Student: The target is an Imm33 domain-containing immunity protein from Ornithinimicrobium, possibly just one domain of it.

Target sequence: MELDAARVARIYGSPLHLPDPSEMLGLAQDAREEAWPLNGLRHRPEGGACGWFVWAGEELSADPDFFRPVHVGHLATRCPSVLPYLGLAPGWRFLIAPGYEDVWCDPSLLSPVVRRW

Starting binder: NNMTDEEFAAEITELVSTLAEIVAEPIKDEDSRISRFFRLHNVRIRLLELQRKVRRQGAKAQEAVANAALQAVAEALQ

Here is the predicted structure of the unmutated complex.
Amino acid sequence: MELDAARVARIYGSPLHLPDPSEMLGLAQDAREEAWPLNGLRHRPEGGACGWFVWAGEELSADPDFFRPVHVGHLATRCPSVLPYLGLAPGWRFLIAPGYEDVWCDPSLLSPVVRRW
Amino acid sequence: NNMTDEEFAAEITELVSTLAEIVAEPIKDEDSRISRFFRLHNVRIRLLELQRKVRRQGAKAQEAVANAALQAVAEALQ
Repeated sequence: MELDAARVARIYGSPLHLPDPSEMLGLAQDAREEAWPLNGLRHRPEGGACGWFVWAGEELSADPDFFRPVHVGHLATRCPSVLPYLGLAPGWRFLIAPGYEDVWCDPSLLSPVVRRW
Repeated sequence: NNMTDEEFAAEITELVSTLAEIVAEPIKDEDSRISRFFRLHNVRIRLLELQRKVRRQGAKAQEAVANAALQAVAEALQ
């Protein structure tokens, strides 16, 4: 499926990092199309995960299982409105609703692992 | 609204306890490994939001506590 991911990345100045449909992302249990606003943030890809975490509303749940692994390819039926934003590079965030779009980079998402010797 | 010391203590205590529980679970198969990864990231995201709140308030000691917890999560993700 061709999406506006390249356009979104260009407009906001992000490198284009399209996830593979077989990679996983974290999807909140209540996230779905029309559960506005839809939030997303992207950590570094690791171990078959593309780094995206997507939820509905403004608050994160205290439930440690709030995010469930979902393959990127399944998101087209669950939350198609987020698809144009999934090409944003690690460190990027979005907040979207009808008539509202906020896209920004948060470098703190990429904080390095600090190792003790 | 600014976060009170009591609210911060409650949040950080819950997150650290959750982290300890996740780390204590044995990794027995691919499903448990995947579950652990996503649960650790849930803790990380909540800690990042907590860190942002206390940083905005100028609460340097609380920010240092949040940073230490973030470091512990990063190590667990290895």

Tutor: All structures and binding changes here are computed predictions, unconfirmed by measurement.

Student: Is tryptophan in place of the binder's Ala74 a gain or a loss?

Tutor: Seemingly neither; predicted binding is about the same. This third-helix position trades contact with the target's Val113 for Ser111 and Pro112, so the large ring apparently fits without adding much. The starting design remains our reference, the best so far.

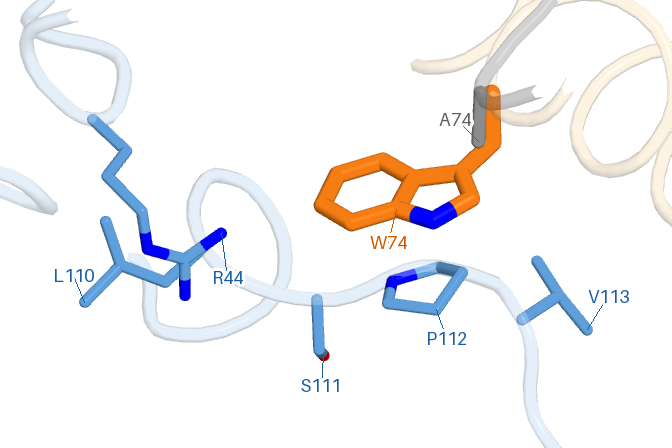
Tryptophan in place of Ala74 near target Ser111, Pro112 and Val113, with the old side chain gray, the new one orange and target residues blue. In every panel, a dashed line is a polar contact in that particular model; the text counts only contacts that most of the models share.

Student: What would you expect from arginine in place of Phe38?

Tutor: Expect weaker binding. In the second helix, Phe38 rests against the target's Leu25, Gly26, Phe53 and Pro69. The mutant has no reliable docked model, but a charge plausibly suits this nonpolar patch poorly. Phe38 stays.

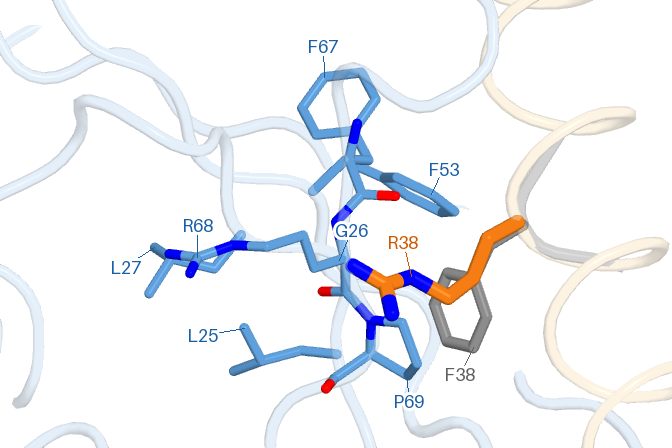
Arginine in place of Phe38, overlaid on the earlier pose near target Leu25, Gly26, Phe53 and Pro69.

Student: True or false: valine in place of Arg39 weakens binding.

Tutor: True, as modelled. Arg39, next along the helix, forms a salt bridge with the target's Asp65, which valine cannot do. That may be the cost, though the mutant's placement is uncertain. We keep arginine.

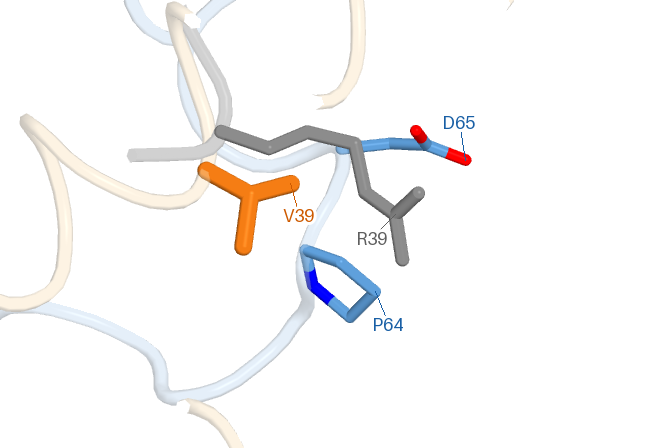
Valine in place of Arg39, beside target Pro64 and Asp65.

Student: Take serine in place of His41, phenylalanine in place of Glu49 and lysine in place of Leu77 together. Gain or loss?

Tutor: A large predicted gain. In the second helix, Phe49 gives up glutamate's salt bridge to the target's Arg93 and nestles against its Leu41, Trp55 and Leu60. Ser41 keeps contact with target Phe53 but loses His43. Third-helix Lys77, like the leucine, only grazes target Glu46, while the binder's Arg52 gains a salt bridge to Asp106. Covering nonpolar surface is a plausible explanation, but this mutant cannot apportion credit. All three substitutions enter the reference.

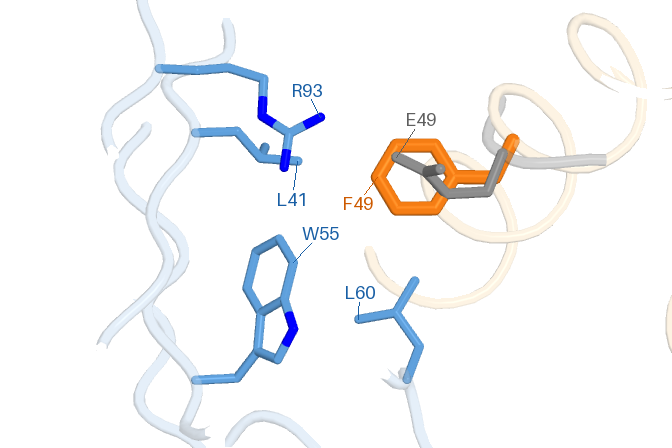
Phenylalanine in place of Glu49, among target Leu41, Trp55, Leu60 and Arg93.

Student: What should I expect from valine in place of Arg39 on this new reference?

Tutor: Expect much weaker binding. Again no trustworthy pose emerges, and valine cannot pair with the target's Asp65. The improved interface apparently still needs Arg39, so it stays.

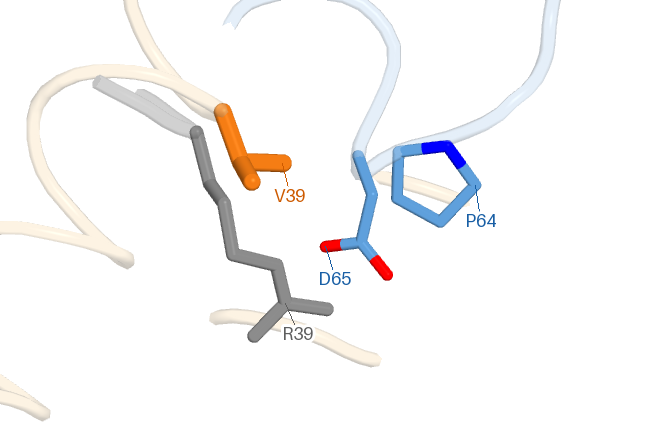
Valine in place of Arg39 in the updated binder, near target Pro64 and Asp65.

Student: True or false: with histidine in place of Asn42, the binder binds less well.

Tutor: False; it is predicted to bind better. Midway along the second helix, asparagine hydrogen-bonds to the backbone of target Asp63 and touches Phe67. Histidine bonds to the Ser61 backbone instead and contacts Ala62, Phe66 and Phe67. A polar ring seems to serve both the loop's backbone and its aromatic residues, although the binder's Arg46 loses its hydrogen bond to Ala62. His42 joins the reference.

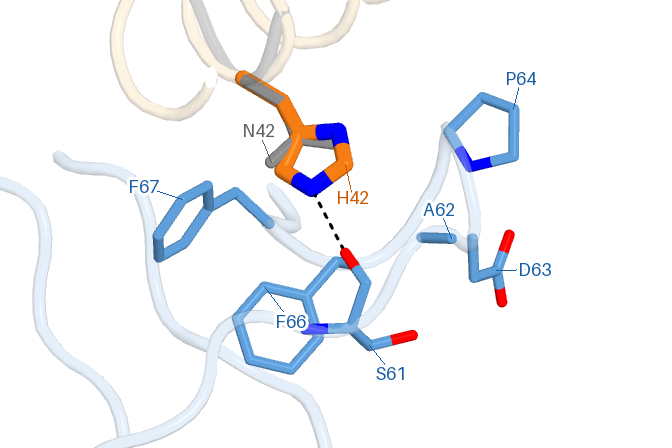
Histidine in place of Asn42, near target Ser61, Ala62, Asp63, Phe66 and Phe67.

Student: Is leucine in place of Phe37 a gain or a loss?

Tutor: A gain, by prediction. This second-helix position keeps touching the target's Glu46 and exchanges Ala49 for Gly47. The binder's Arg33 gains a hydrogen bond to the Gly47 backbone, and Phe38 reaches target Met24 and Ala49, while Arg46 leaves Leu60. Perhaps the smaller side chain lets its neighbors settle closer. Leu37 is carried forward.

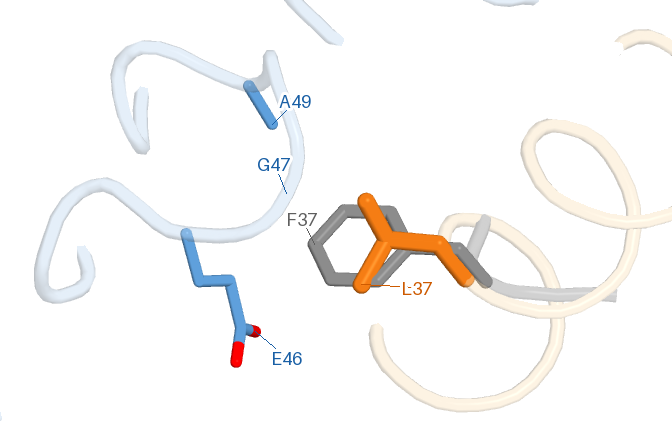
Leucine in place of Phe37, beside target Glu46, Gly47 and Ala49.

Student: What would you expect from serine in place of Glu14?

Tutor: Expect roughly unchanged binding. Glu14, in the first helix, only brushes the target's Ala62, and serine makes no lasting contact. The binder's Arg44 and Leu70 pick up contacts with target Ser111 and Pro112, to no evident benefit. The reference stands.

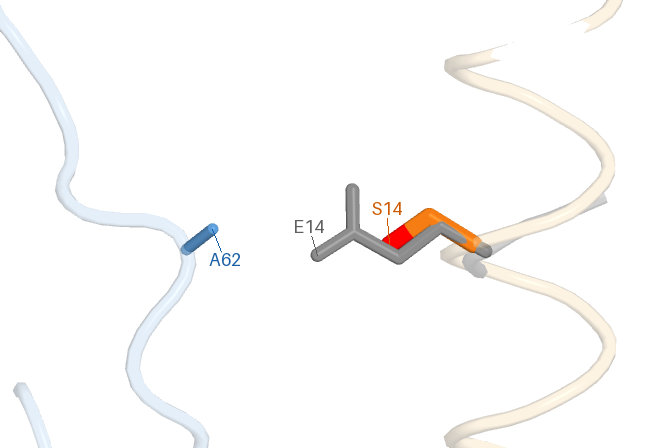
Serine in place of Glu14, near target Ala62.

Student: True or false: tyrosine in place of Phe49 weakens binding.

Tutor: True, according to the prediction. Phenylalanine now lies against the target's Leu41, Trp55, Leu60 and Arg93. Tyrosine hydrogen-bonds to Arg93 but loses that packing, suggesting that accommodating the hydroxyl costs more than the bond returns. Phe49 stays.

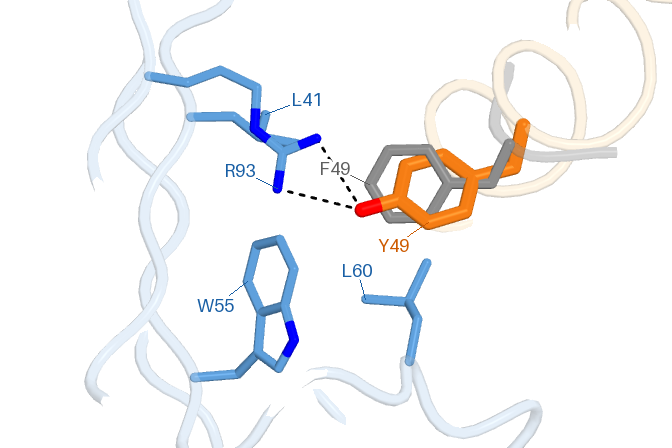
Tyrosine in place of Phe49, with target Leu41, Trp55, Leu60 and Arg93.

Student: Does asparagine in place of Arg33 bring a gain or a loss?

Tutor: A large computed loss. From early in the second helix, arginine hydrogen-bonds to the backbone of target Gly47, which asparagine is probably too short to reach. The binder's Thr18, Ile34 and Leu37 also lose contacts, with Pro64, Met24 and Gly47 respectively. We keep Arg33.

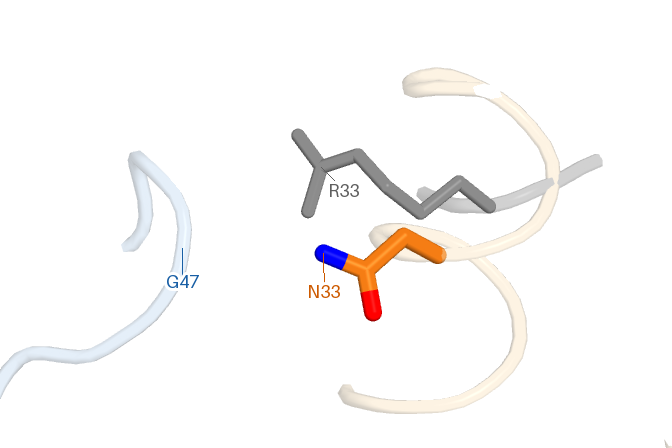
Asparagine in place of Arg33, near target Gly47.

Student: What would you expect from tryptophan in place of Glu14, arginine in place of His42 and arginine in place of Lys77 together?

Tutor: Expect far weaker binding. In the reference, Glu14 is peripheral, His42 fits the target's loop around Ser61, and Lys77 now forms a salt bridge with target Glu46. Disturbing His42 could matter, but with three substitutions and no dependable pose, the cause is unresolved. None is kept.

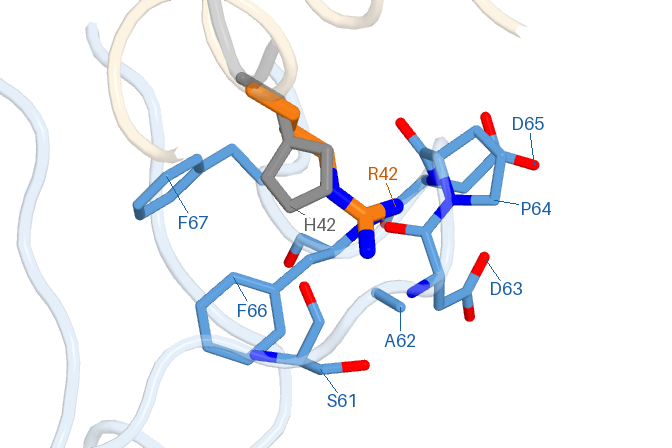
Arginine in place of His42, overlaid on the earlier pose near target Ser61, Ala62, Phe66 and Phe67.

Student: True or false: isoleucine in place of Leu37 weakens binding.

Tutor: True, in the model. Both touch the target's Glu46 and Gly47, so those contacts don't explain it. Isoleucine branches closer to the backbone and might shift the helix, since the binder's Thr18 and Lys77 lose their packing against target Pro64 and Glu46. Leucine stays.

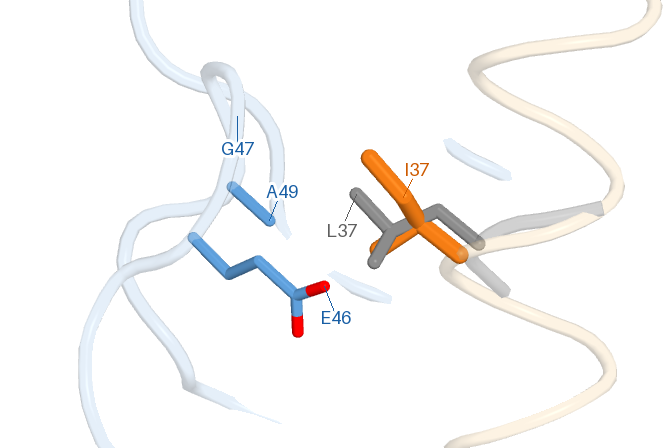
Isoleucine in place of Leu37, beside target Glu46, Gly47 and Ala49.

Student: Consider phenylalanine in place of Leu37, leucine in place of His42 and glutamate in place of Phe49 together. Gain or loss?

Tutor: A large predicted loss. Positions 37 and 49 revert to their starting residues. Glu49 regains the salt bridge to target Arg93 but abandons the nonpolar patch, and Phe37 reclaims target Ala49 while the binder's Phe38 loses both it and Met24. Leu42 touches target Pro64, Phe66 and Phe67 but cannot hydrogen-bond to Ser61. Any of these could contribute, and the reference is unchanged.

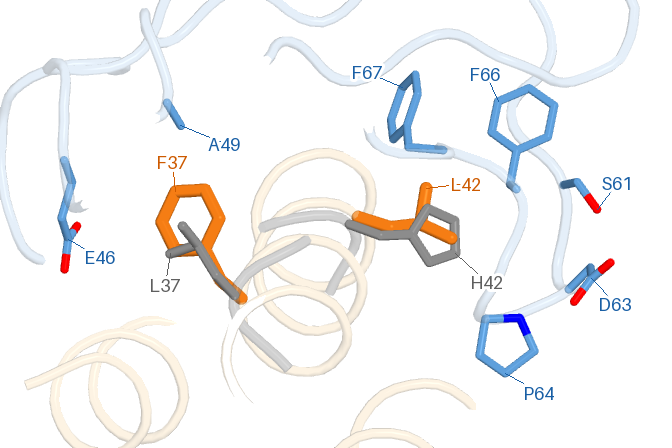
Leucine in place of His42 and phenylalanine in place of Leu37, near target Glu46, Ala49, Pro64, Phe66 and Phe67.

Student: What would you expect from glutamine in place of Phe38?

Tutor: Expect much weaker binding. Glutamine hydrogen-bonds to the backbone of target Leu25 and still touches Leu25 and Pro69, but loses Met24, Gly26, Ala49 and Phe53. The binder's Arg39 also loses its salt bridge. Together with the arginine mutant, this suggests that polar groups cannot replace the ring's broad nonpolar contact. Phe38 stays.

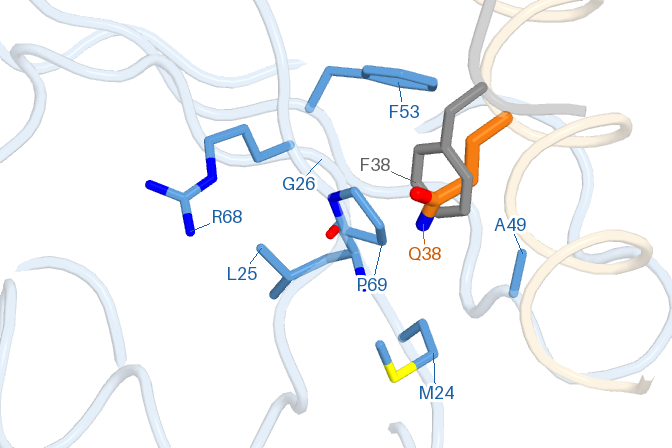
Glutamine in place of Phe38, among target Met24, Leu25, Gly26, Phe53 and Pro69.

Student: True or false: tryptophan in place of Leu70 weakens binding.

Tutor: True, as computed. Neither residue makes a stable target contact from this third-helix position. The binder's Lys77 loses its packing against target Glu46, hinting at an indirect effect, but the reason is unclear. We keep leucine.

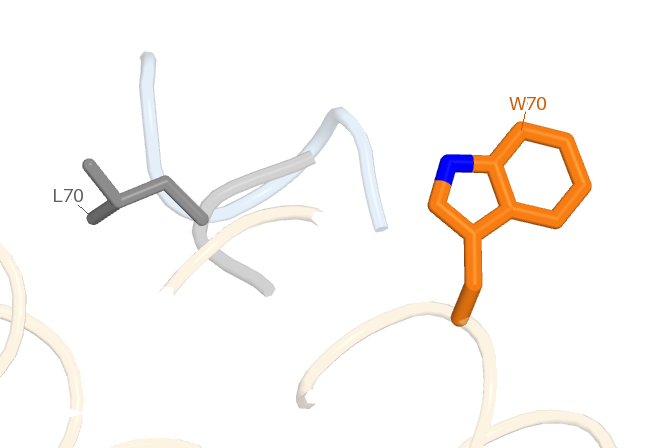
Tryptophan in place of Leu70, with the old binder overlaid on the new pose and no target residue near enough to draw.

Student: Is aspartate in place of Lys77 a gain or a loss?

Tutor: A predicted loss. Lysine's salt bridge with the target's Glu46 gives way to two nearby negative charges, which likely repel. The binder's Arg39 and Thr18 also lose their contacts with target Asp65 and Pro64. Lys77 stays.

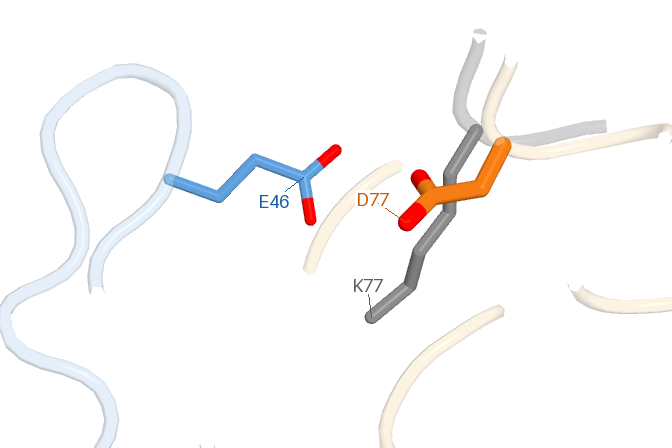
Aspartate in place of Lys77, next to target Glu46.

Student: Which design is best overall?

Tutor: The reference carrying Leu37, Ser41, His42, Phe49 and Lys77. It is predicted to bind far better than the starting design, with a confidently modelled interface.

Final binder: NNMTDEEFAAEITELVSTLAEIVAEPIKDEDSRISRLFRLSHVRIRLLFLQRKVRRQGAKAQEAVANAALQAVAEAKQ

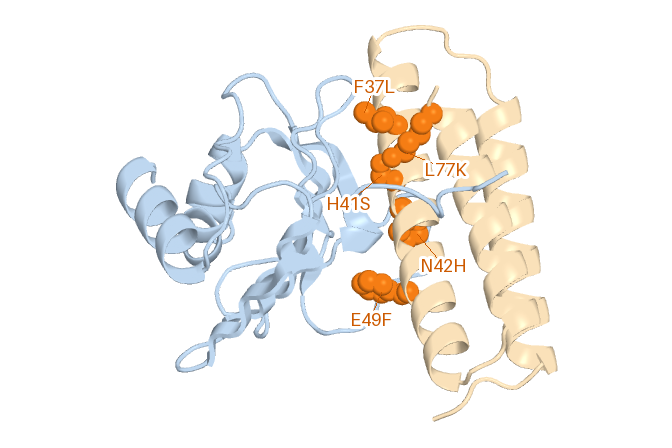
The whole final complex, with the target pale blue, the binder pale orange and side chains that differ from the start as orange spheres.

Student: What does this target want from a binder?

Tutor: The predictions favor nonpolar packing along the binder's second helix: Phe38 on the target patch around Leu25, Phe53 and Pro69, Phe49 against Leu41, Trp55 and Leu60, and leucine at 37 over phenylalanine or isoleucine. The binder's Ile45 also packs widely, though it was never varied, and Ser41 was never assessed alone.

Around that core, they favor polar groups with specific partners: His42 and Arg33 reaching the target's backbone at Ser61 and Gly47, and Arg39 and Lys77 pairing with its Asp65 and Glu46.

They argue against trading packing at 38 or 49 for a polar contact, shortening the arginines at 33 or 39, placing a negative charge at 77, and adding bulk at 70.